The target was 6-carboxy-5,6,7,8-tetrahydropterin synthase.

Target sequence: MLTITRKLEFDAGHRIPDHKSQCRNLHGHRYTLEITLVGAVIEVEGSSDNGMIMDFSDIKTLAKQHLVDVWDHAFLVYEKDTAVRDFLATLPDHKTVIIDRIPTVENLARTAYDILKAAYKDHYGTGLHLQKLVLHETPNCWAEISEDR

Starting minibinder sequence: GKLLMLLKINDREAEVVVESPEQGPAKQQEAIDFLDRMRDDGVISDSRHEFAVQMVKMAVAFYLVFPDDNIQLYFEFNN

Folding the sequences together gives this model.
Amino acid sequence: MLTITRKLEFDAGHRIPDHKSQCRNLHGHRYTLEITLVGAVIEVEGSSDNGMIMDFSDIKTLAKQHLVDVWDHAFLVYEKDTAVRDFLATLPDHKTVIIDRIPTVENLARTAYDILKAAYKDHYGTGLHLQKLVLHETPNCWAEISEDR
Amino acid sequence: GKLLMLLKINDREAEVVVESPEQGPAKQQEAIDFLDRMRDDGVISDSRHEFAVQMVKMAVAFYLVFPDDNIQLYFEFNN
């Protein structure tokens, strides 16, 4: 089994709705996304192809297309955080991404995992699949999700 | 209420406080001036500068809509 890890980054804003707090906290972070894919190694005997049979060049491109470029420079807002959603809709030249869960790092990691798992399955079939995703909100705060659930 | 903007970029920081809606434009510009210096000094890229300016503008606009609330914008970029 071959495992391949890619690291990508994006900048995004978010907030956690907190009805118990008197303070409305808006946060901006540089997120680091680490994705680990697993697949079969194909060996080609006697070939002049130097053993480069699986083309993994699309791993980063797919992650950017389906997740990283979509969330980059966006404010990630919970769909039920209606006061903030309505406010964001009034801003010109503002990128908003609506998330169906409260945008904690744990829930963002789960959302990212679901999106990328489907994208890699569609592109690689059974040849390569997403095994694990780690999303760092700060260097010292991250969430991890894996297929072993 | 107040808007507190805490802007941390590596070992540099700015704290900008908007104490009333009337201060909004001037305090917004103060925060943007800090971000402009970070870009001009090569501390942040044009892309990150654009994102950070968007966040400052959003936070000030949010405070103008909800001026009775205490609002905090916190962001931190580390290289």

All structures and binding effects were predicted computationally, and none was measured experimentally.

## Design 1: F77L

The swap F77L, in the binder's third strand, was predicted to boost binding. Phenylalanine had rested against target D11 and R30, whereas leucine lay against H29 and R30, and binder Y74 gained contact with target H27. The smaller hydrophobic side chain may have let the strand settle more comfortably against the target. F77L was carried forward into the parent sequence.

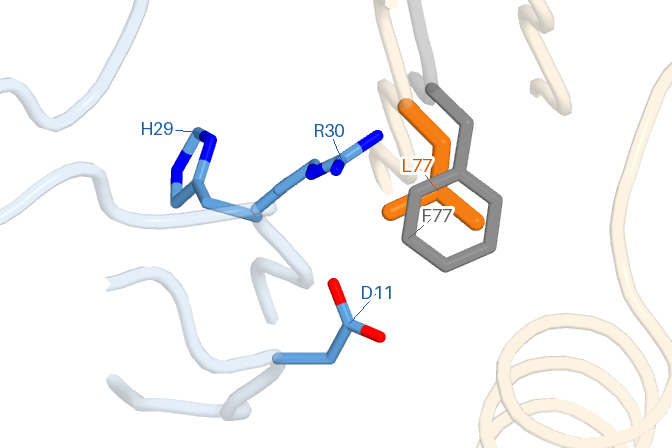
F77L with target D11, H29 and R30, showing the old side chain in gray, the new one in orange and target residues in blue. Dashes in these pictures mark polar contacts in a single prediction; the description keeps to bonds found in a majority of the models.

## Design 2: L73D

With L73D, in the same strand, predicted affinity was essentially unchanged. Leucine had leaned on target L26, which aspartate only grazed, and contacts from binder M58 to target L26 and binder Y74 to target H27 disappeared. This packing apparently contributed little, and the parent sequence was retained.

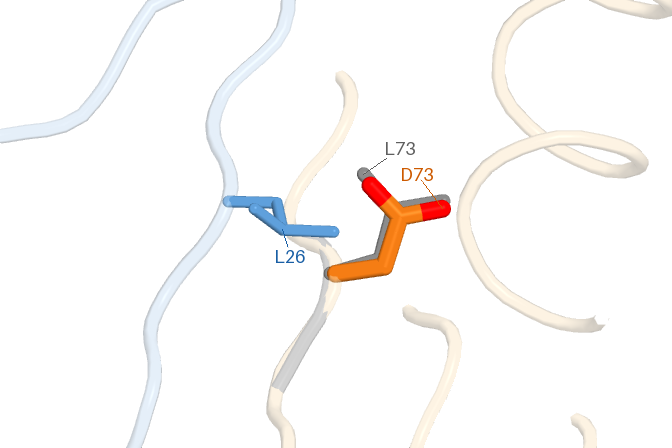
L73D beside target L26.

## Design 3: L73K

L73K ranked level with the parent sequence and was not kept. Lysine gave up target L26 and merely brushed N25. Binder N70 and Q72 lost their backbone hydrogen bonds to target R24, but binder F51 reached target G28, and binder F66 replaced M58 against target F87. These shifts may have offset one another.

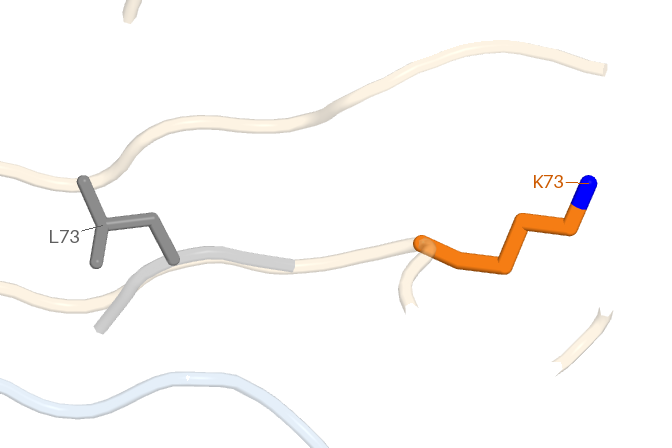
L73K, with the old binder superimposed on the new pose.

## Design 4: F51I

F51I, in the binder's second helix, ranked far worse and was discarded. The phenylalanine ring had covered target D11, A12 and H73. The variant could not be placed reliably on the target, so its contacts were unknown, but a shorter, branched side chain plausibly failed to fill the ring's space.

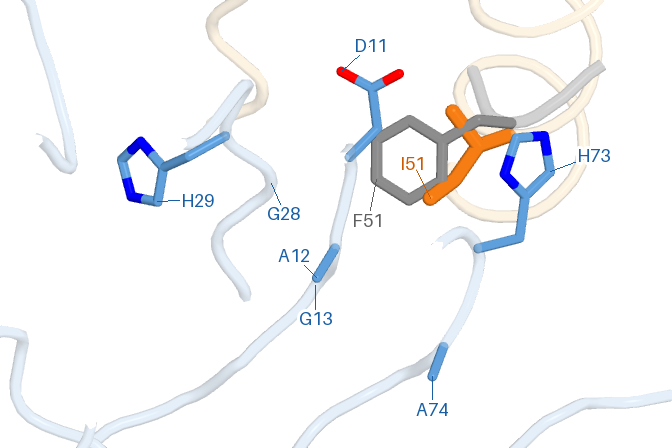
F51I among target residues including D11, A12 and H73.

## Design 5: F62M

Predicted affinity rose with F62M, further along the second helix. Phenylalanine had touched target R24, L26, V84 and F87, of which methionine kept L26 and F87. Binder F66 gained target F87, binder N70 reached target C23, and binder N78 formed a backbone hydrogen bond to target R30, while binder M58 and L77 lost some packing. A flexible nonpolar chain may have suited this largely hydrophobic patch better than a rigid ring. F62M joined the parent sequence.

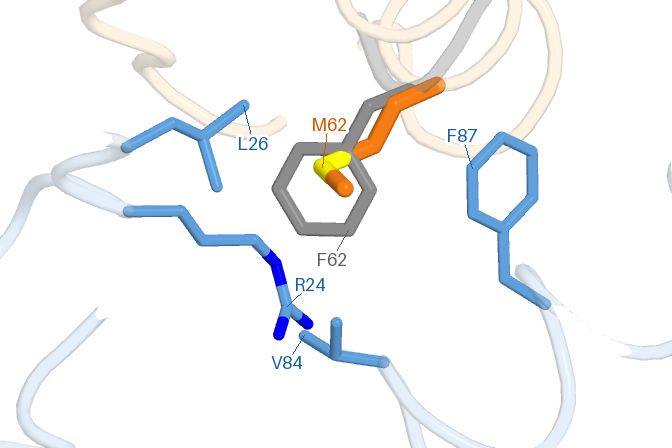
F62M with target R24, L26, V84 and F87.

## Design 6: I71T

The third-strand swap I71T made no appreciable difference in silico and was not adopted. Isoleucine had lain against target R24, whereas threonine only skimmed C23, R24 and L26. New contacts from binder M58 to target L26 and binder F66 to target R24 may have compensated.

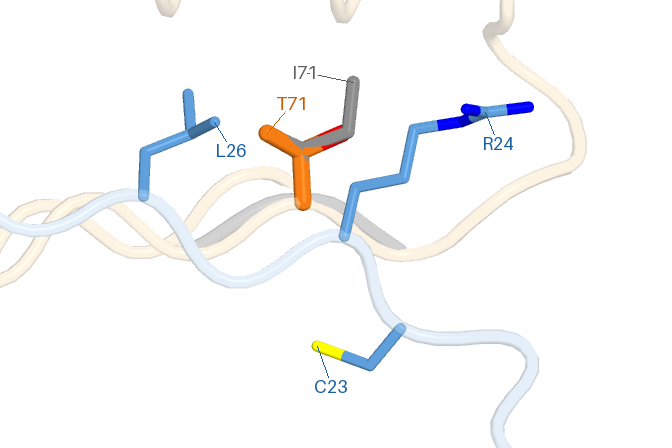
I71T near target C23, R24 and L26.

## Design 7: Y74D

Y74D, also in the third strand, ranked about the same as the parent sequence, which was retained. Like tyrosine, aspartate formed backbone hydrogen bonds with target L26 and G28 and touched H27. Strand pairing uses main-chain atoms, which probably explained why the ring was dispensable.

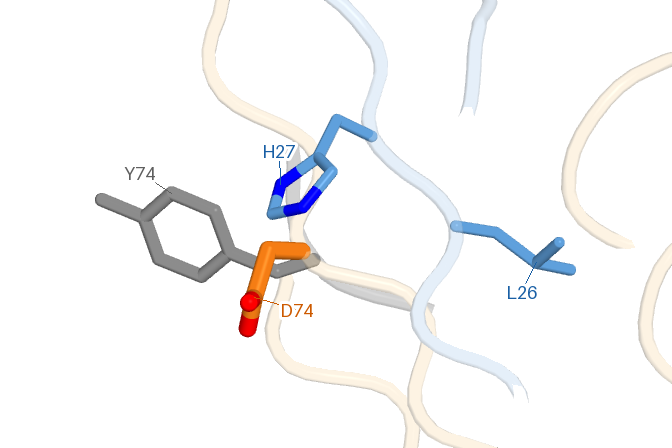
Y74D alongside target L26 and H27.

## Design 8: Y74K

Predicted affinity held steady with Y74K, and the swap was set aside. Lysine lost the contact with target H27 but preserved the backbone pairing with L26 and G28. Tolerance of either charge suggested that this position contributed mainly through its backbone.

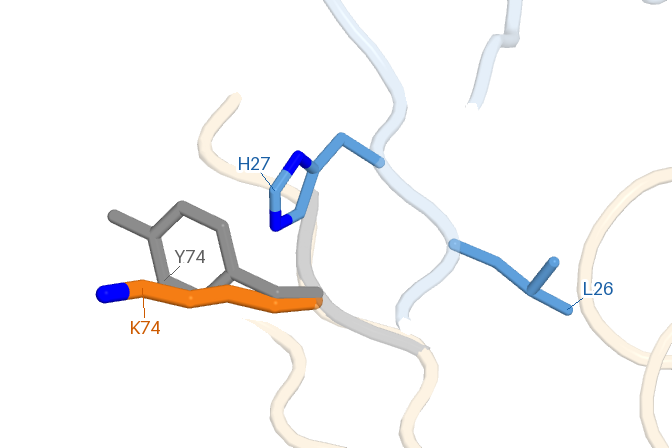
Y74K alongside target L26 and H27.

## Design 9: S47T+F51I

The second-helix pair S47T+F51I underperformed badly in silico and was dropped. Threonine kept the backbone hydrogen bond to target H73 but lacked serine's additional hydrogen bond to that residue. Isoleucine still touched target D11 and H73 but no longer reached A12. Because F51I alone had ranked far worse, it was the likelier cause, and the effect of S47T remained unresolved.

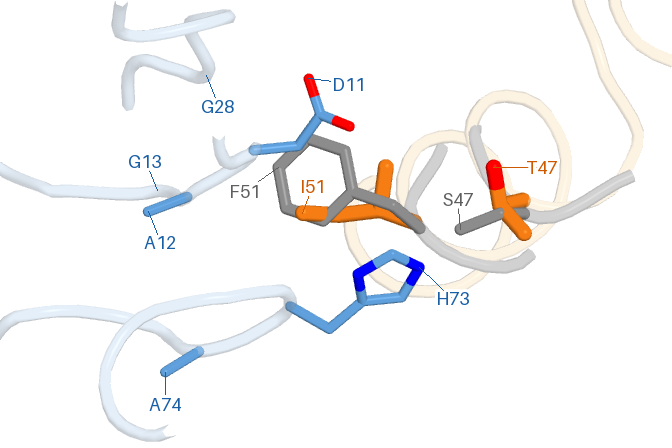
S47T+F51I with target residues including D11, A12 and H73.

## Design 10: R48M+F75L

R48M+F75L, in the binder's second helix and third strand respectively, outperformed the parent sequence in silico. Arginine had formed a salt bridge with target D11 but also held its positive charge close to target R30. Methionine kept the packing against R30 with neither charge interaction. At binder position 75, leucine touched target G28 as phenylalanine had.

Elsewhere, binder F51 gained target G28, binder L77 regained target R30, and binder N78 traded its hydrogen bond to R30 for contact with target P139. Relief of charge repulsion was a plausible contributor, but neither swap was tested alone. Both entered the parent sequence.

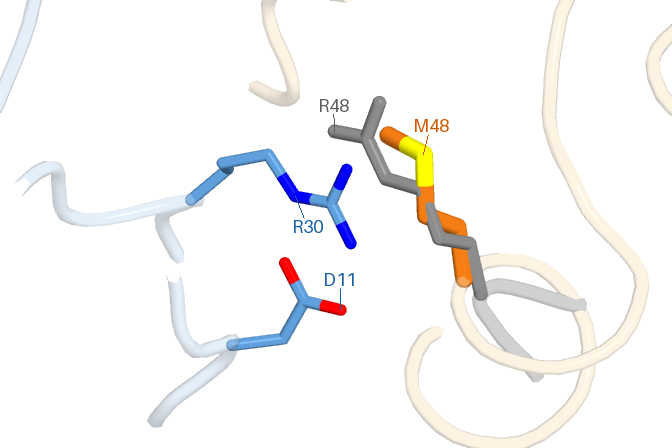
R48M with target D11 and R30.

## Design 11: F51Q

Predicted affinity fell sharply with F51Q, which was rejected. Glutamine retained target D11 and H73 but lost A12 and G28, and binder L77 parted from target R30. Such small residues leave the target backbone exposed, a surface that a broad, flat ring probably covered better than a narrow polar chain.

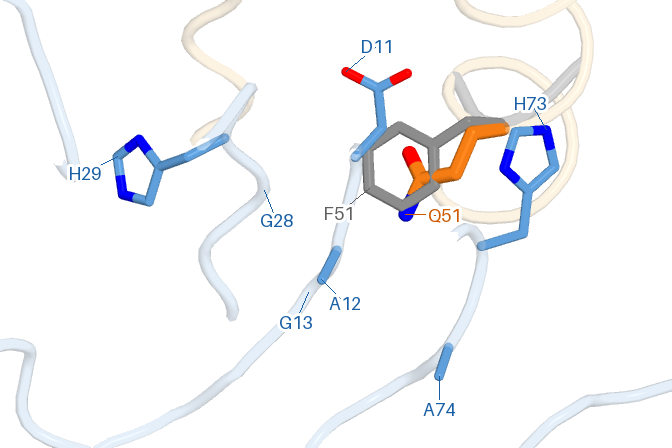
F51Q among target residues including D11, A12, G28 and H73.

## Design 12: M58H

M58H, in the second helix, was predicted to diminish binding and was not kept. Methionine had nestled among target L26, F75, F87, L88, L91 and H94. Histidine reached only L91 and H94, forming a hydrogen bond to the latter, and binder A61 lost target F87. The new bond apparently did not repay the lost hydrophobic packing.

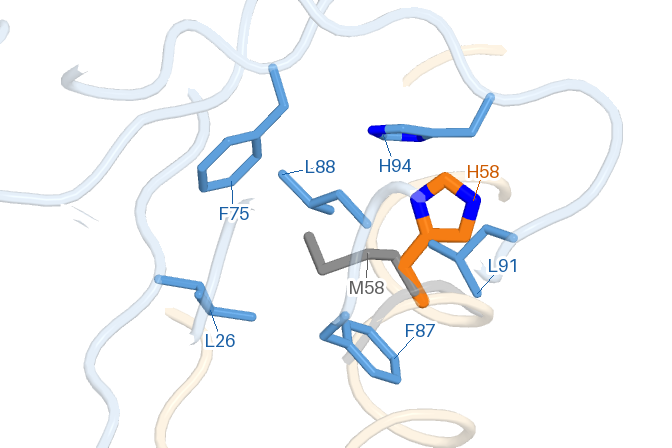
M58H with target L26, F75, F87, L88, L91 and H94.

## Design 13: L73H

L73H left the ranking about where it was, and the parent sequence stood. Histidine made only glancing contact with target L26, which binder I71 now touched, while binder F51 and M55 lost some packing. As with aspartate and lysine, the result implied that leucine was not essential here.

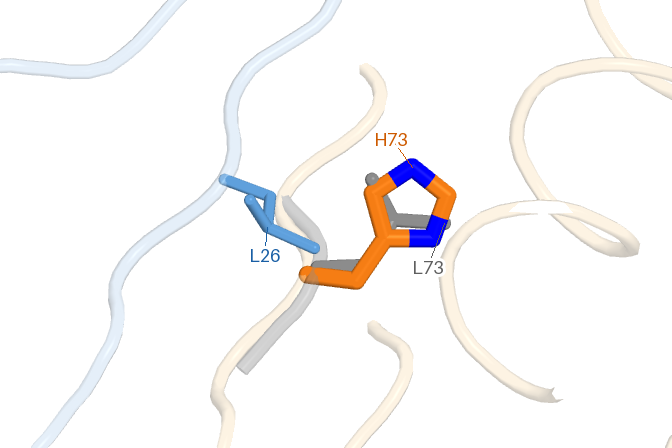
L73H beside target L26.

## Design 14: E50D

The second-helix swap E50D was neutral in silico and was not carried forward. The shorter aspartate preserved the charge but nearly lost glutamate's contact with target H73, suggesting that this contact was of minor importance.

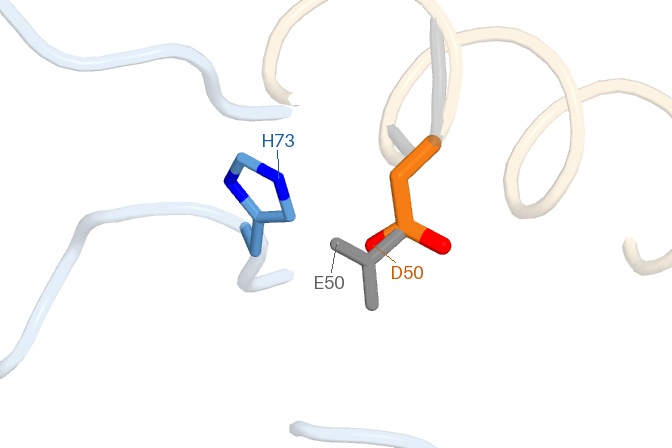
E50D next to target H73.

## Design 15: M62E+D69E

M62E+D69E, in the second helix and the following loop, ranked worse and was discarded. Binder E62 formed salt bridges with target R15 and R24 and still touched F87, but lost methionine's contact with L26. Binder E69 touched target R24 without the salt bridge that aspartate had made. Binder M58 also lost target L91, and binder A61 and V65 lost target F87. A charge may have disturbed this hydrophobic patch, although the effects of the two swaps could not be separated.

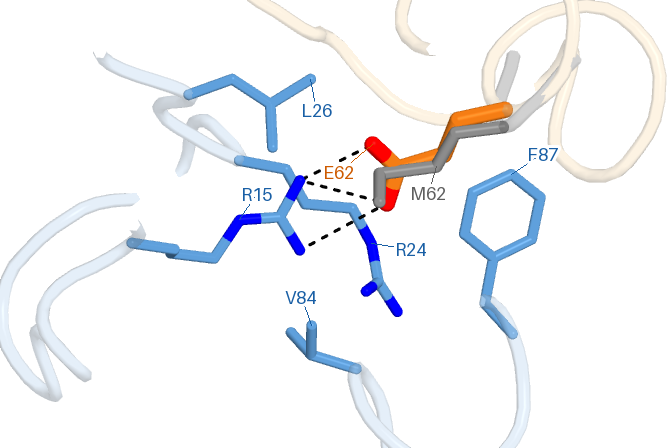
M62E with target R15, R24, L26, V84 and F87.

## Design 16: F66V

The loop swap F66V performed on a par with the parent sequence in silico and was not adopted. Phenylalanine had rested on target F87, whereas valine met R24. Binder M58, A61, M62 and V65 also covered F87, which may have made the ring redundant.

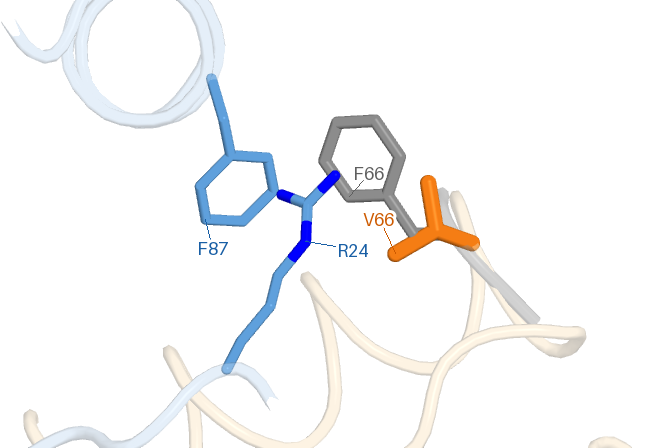
F66V with target R24 and F87.

## Design 17: F51D

With F51D, predicted affinity fell, and the parent sequence was retained. Aspartate touched target D11 and H73 and formed a hydrogen bond to H73, but it lost A12 and G28 and brought a negative charge near target D11 and D72. Binder S47 and E50 also lost their hold on target H73. Loss of the ring was again the likely cause, perhaps compounded by repulsion. The contacts did not clearly explain why the penalty was milder than with isoleucine or glutamine.

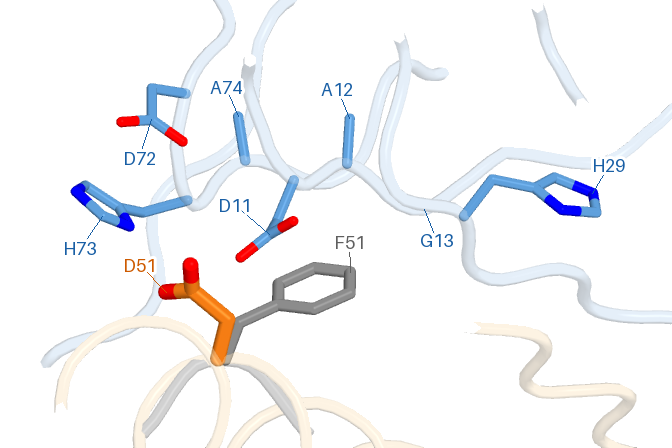
F51D among target residues including D11, A12, D72 and H73.

## Final sequence and target preferences

Design 10 was the best overall. It carried R48M+F62M+F75L+F77L, ranked far better than the starting sequence and had a confidently predicted interface.

Final sequence: GKLLMLLKINDREAEVVVESPEQGPAKQQEAIDFLDRMRDDGVISDSMHEFAVQMVKMAVAMYLVFPDDNIQLYLELNN

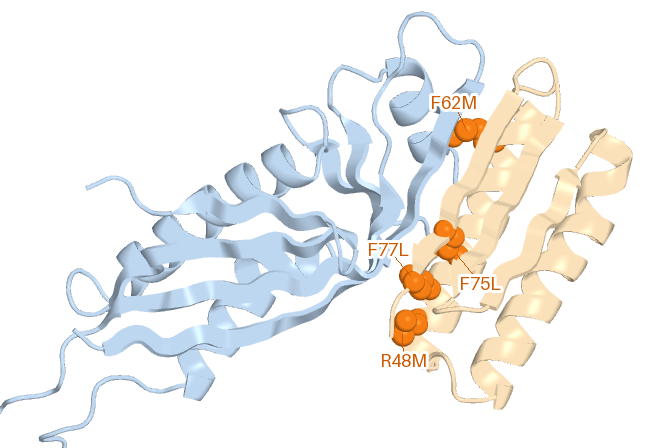
The final complex, with the target in pale blue, the binder in pale orange and side chains that differ from the start as orange spheres.

The predictions favored a binder that paired a strand with the target and laid a hydrophobic helix face beside it. Binder N70, Q72, Y74 and E76 supplied backbone hydrogen bonds along target R24, L26 and G28. Side chains at binder positions 71, 73 and 74 tolerated the polar or charged swaps tried, and positions 50 and 66 accepted smaller residues. At binder position 77, leucine was preferred to phenylalanine against target H29 and R30.

On the helix, the predictions favored phenylalanine at binder position 51, over target D11, A12, G28 and H73, and flexible, nonpolar methionines at 58 and 62, against the patch around target L26 and F87. An uncharged methionine at binder position 48, beside target R30, was favored in combination with leucine at 75. The changes to avoid were replacing the ring at 51 with a smaller or polar side chain, placing histidine at 58, and introducing glutamates at 62 and 69 together. Where hydrophobic packing was lost at these sites, new hydrogen bonds or salt bridges did not restore predicted affinity.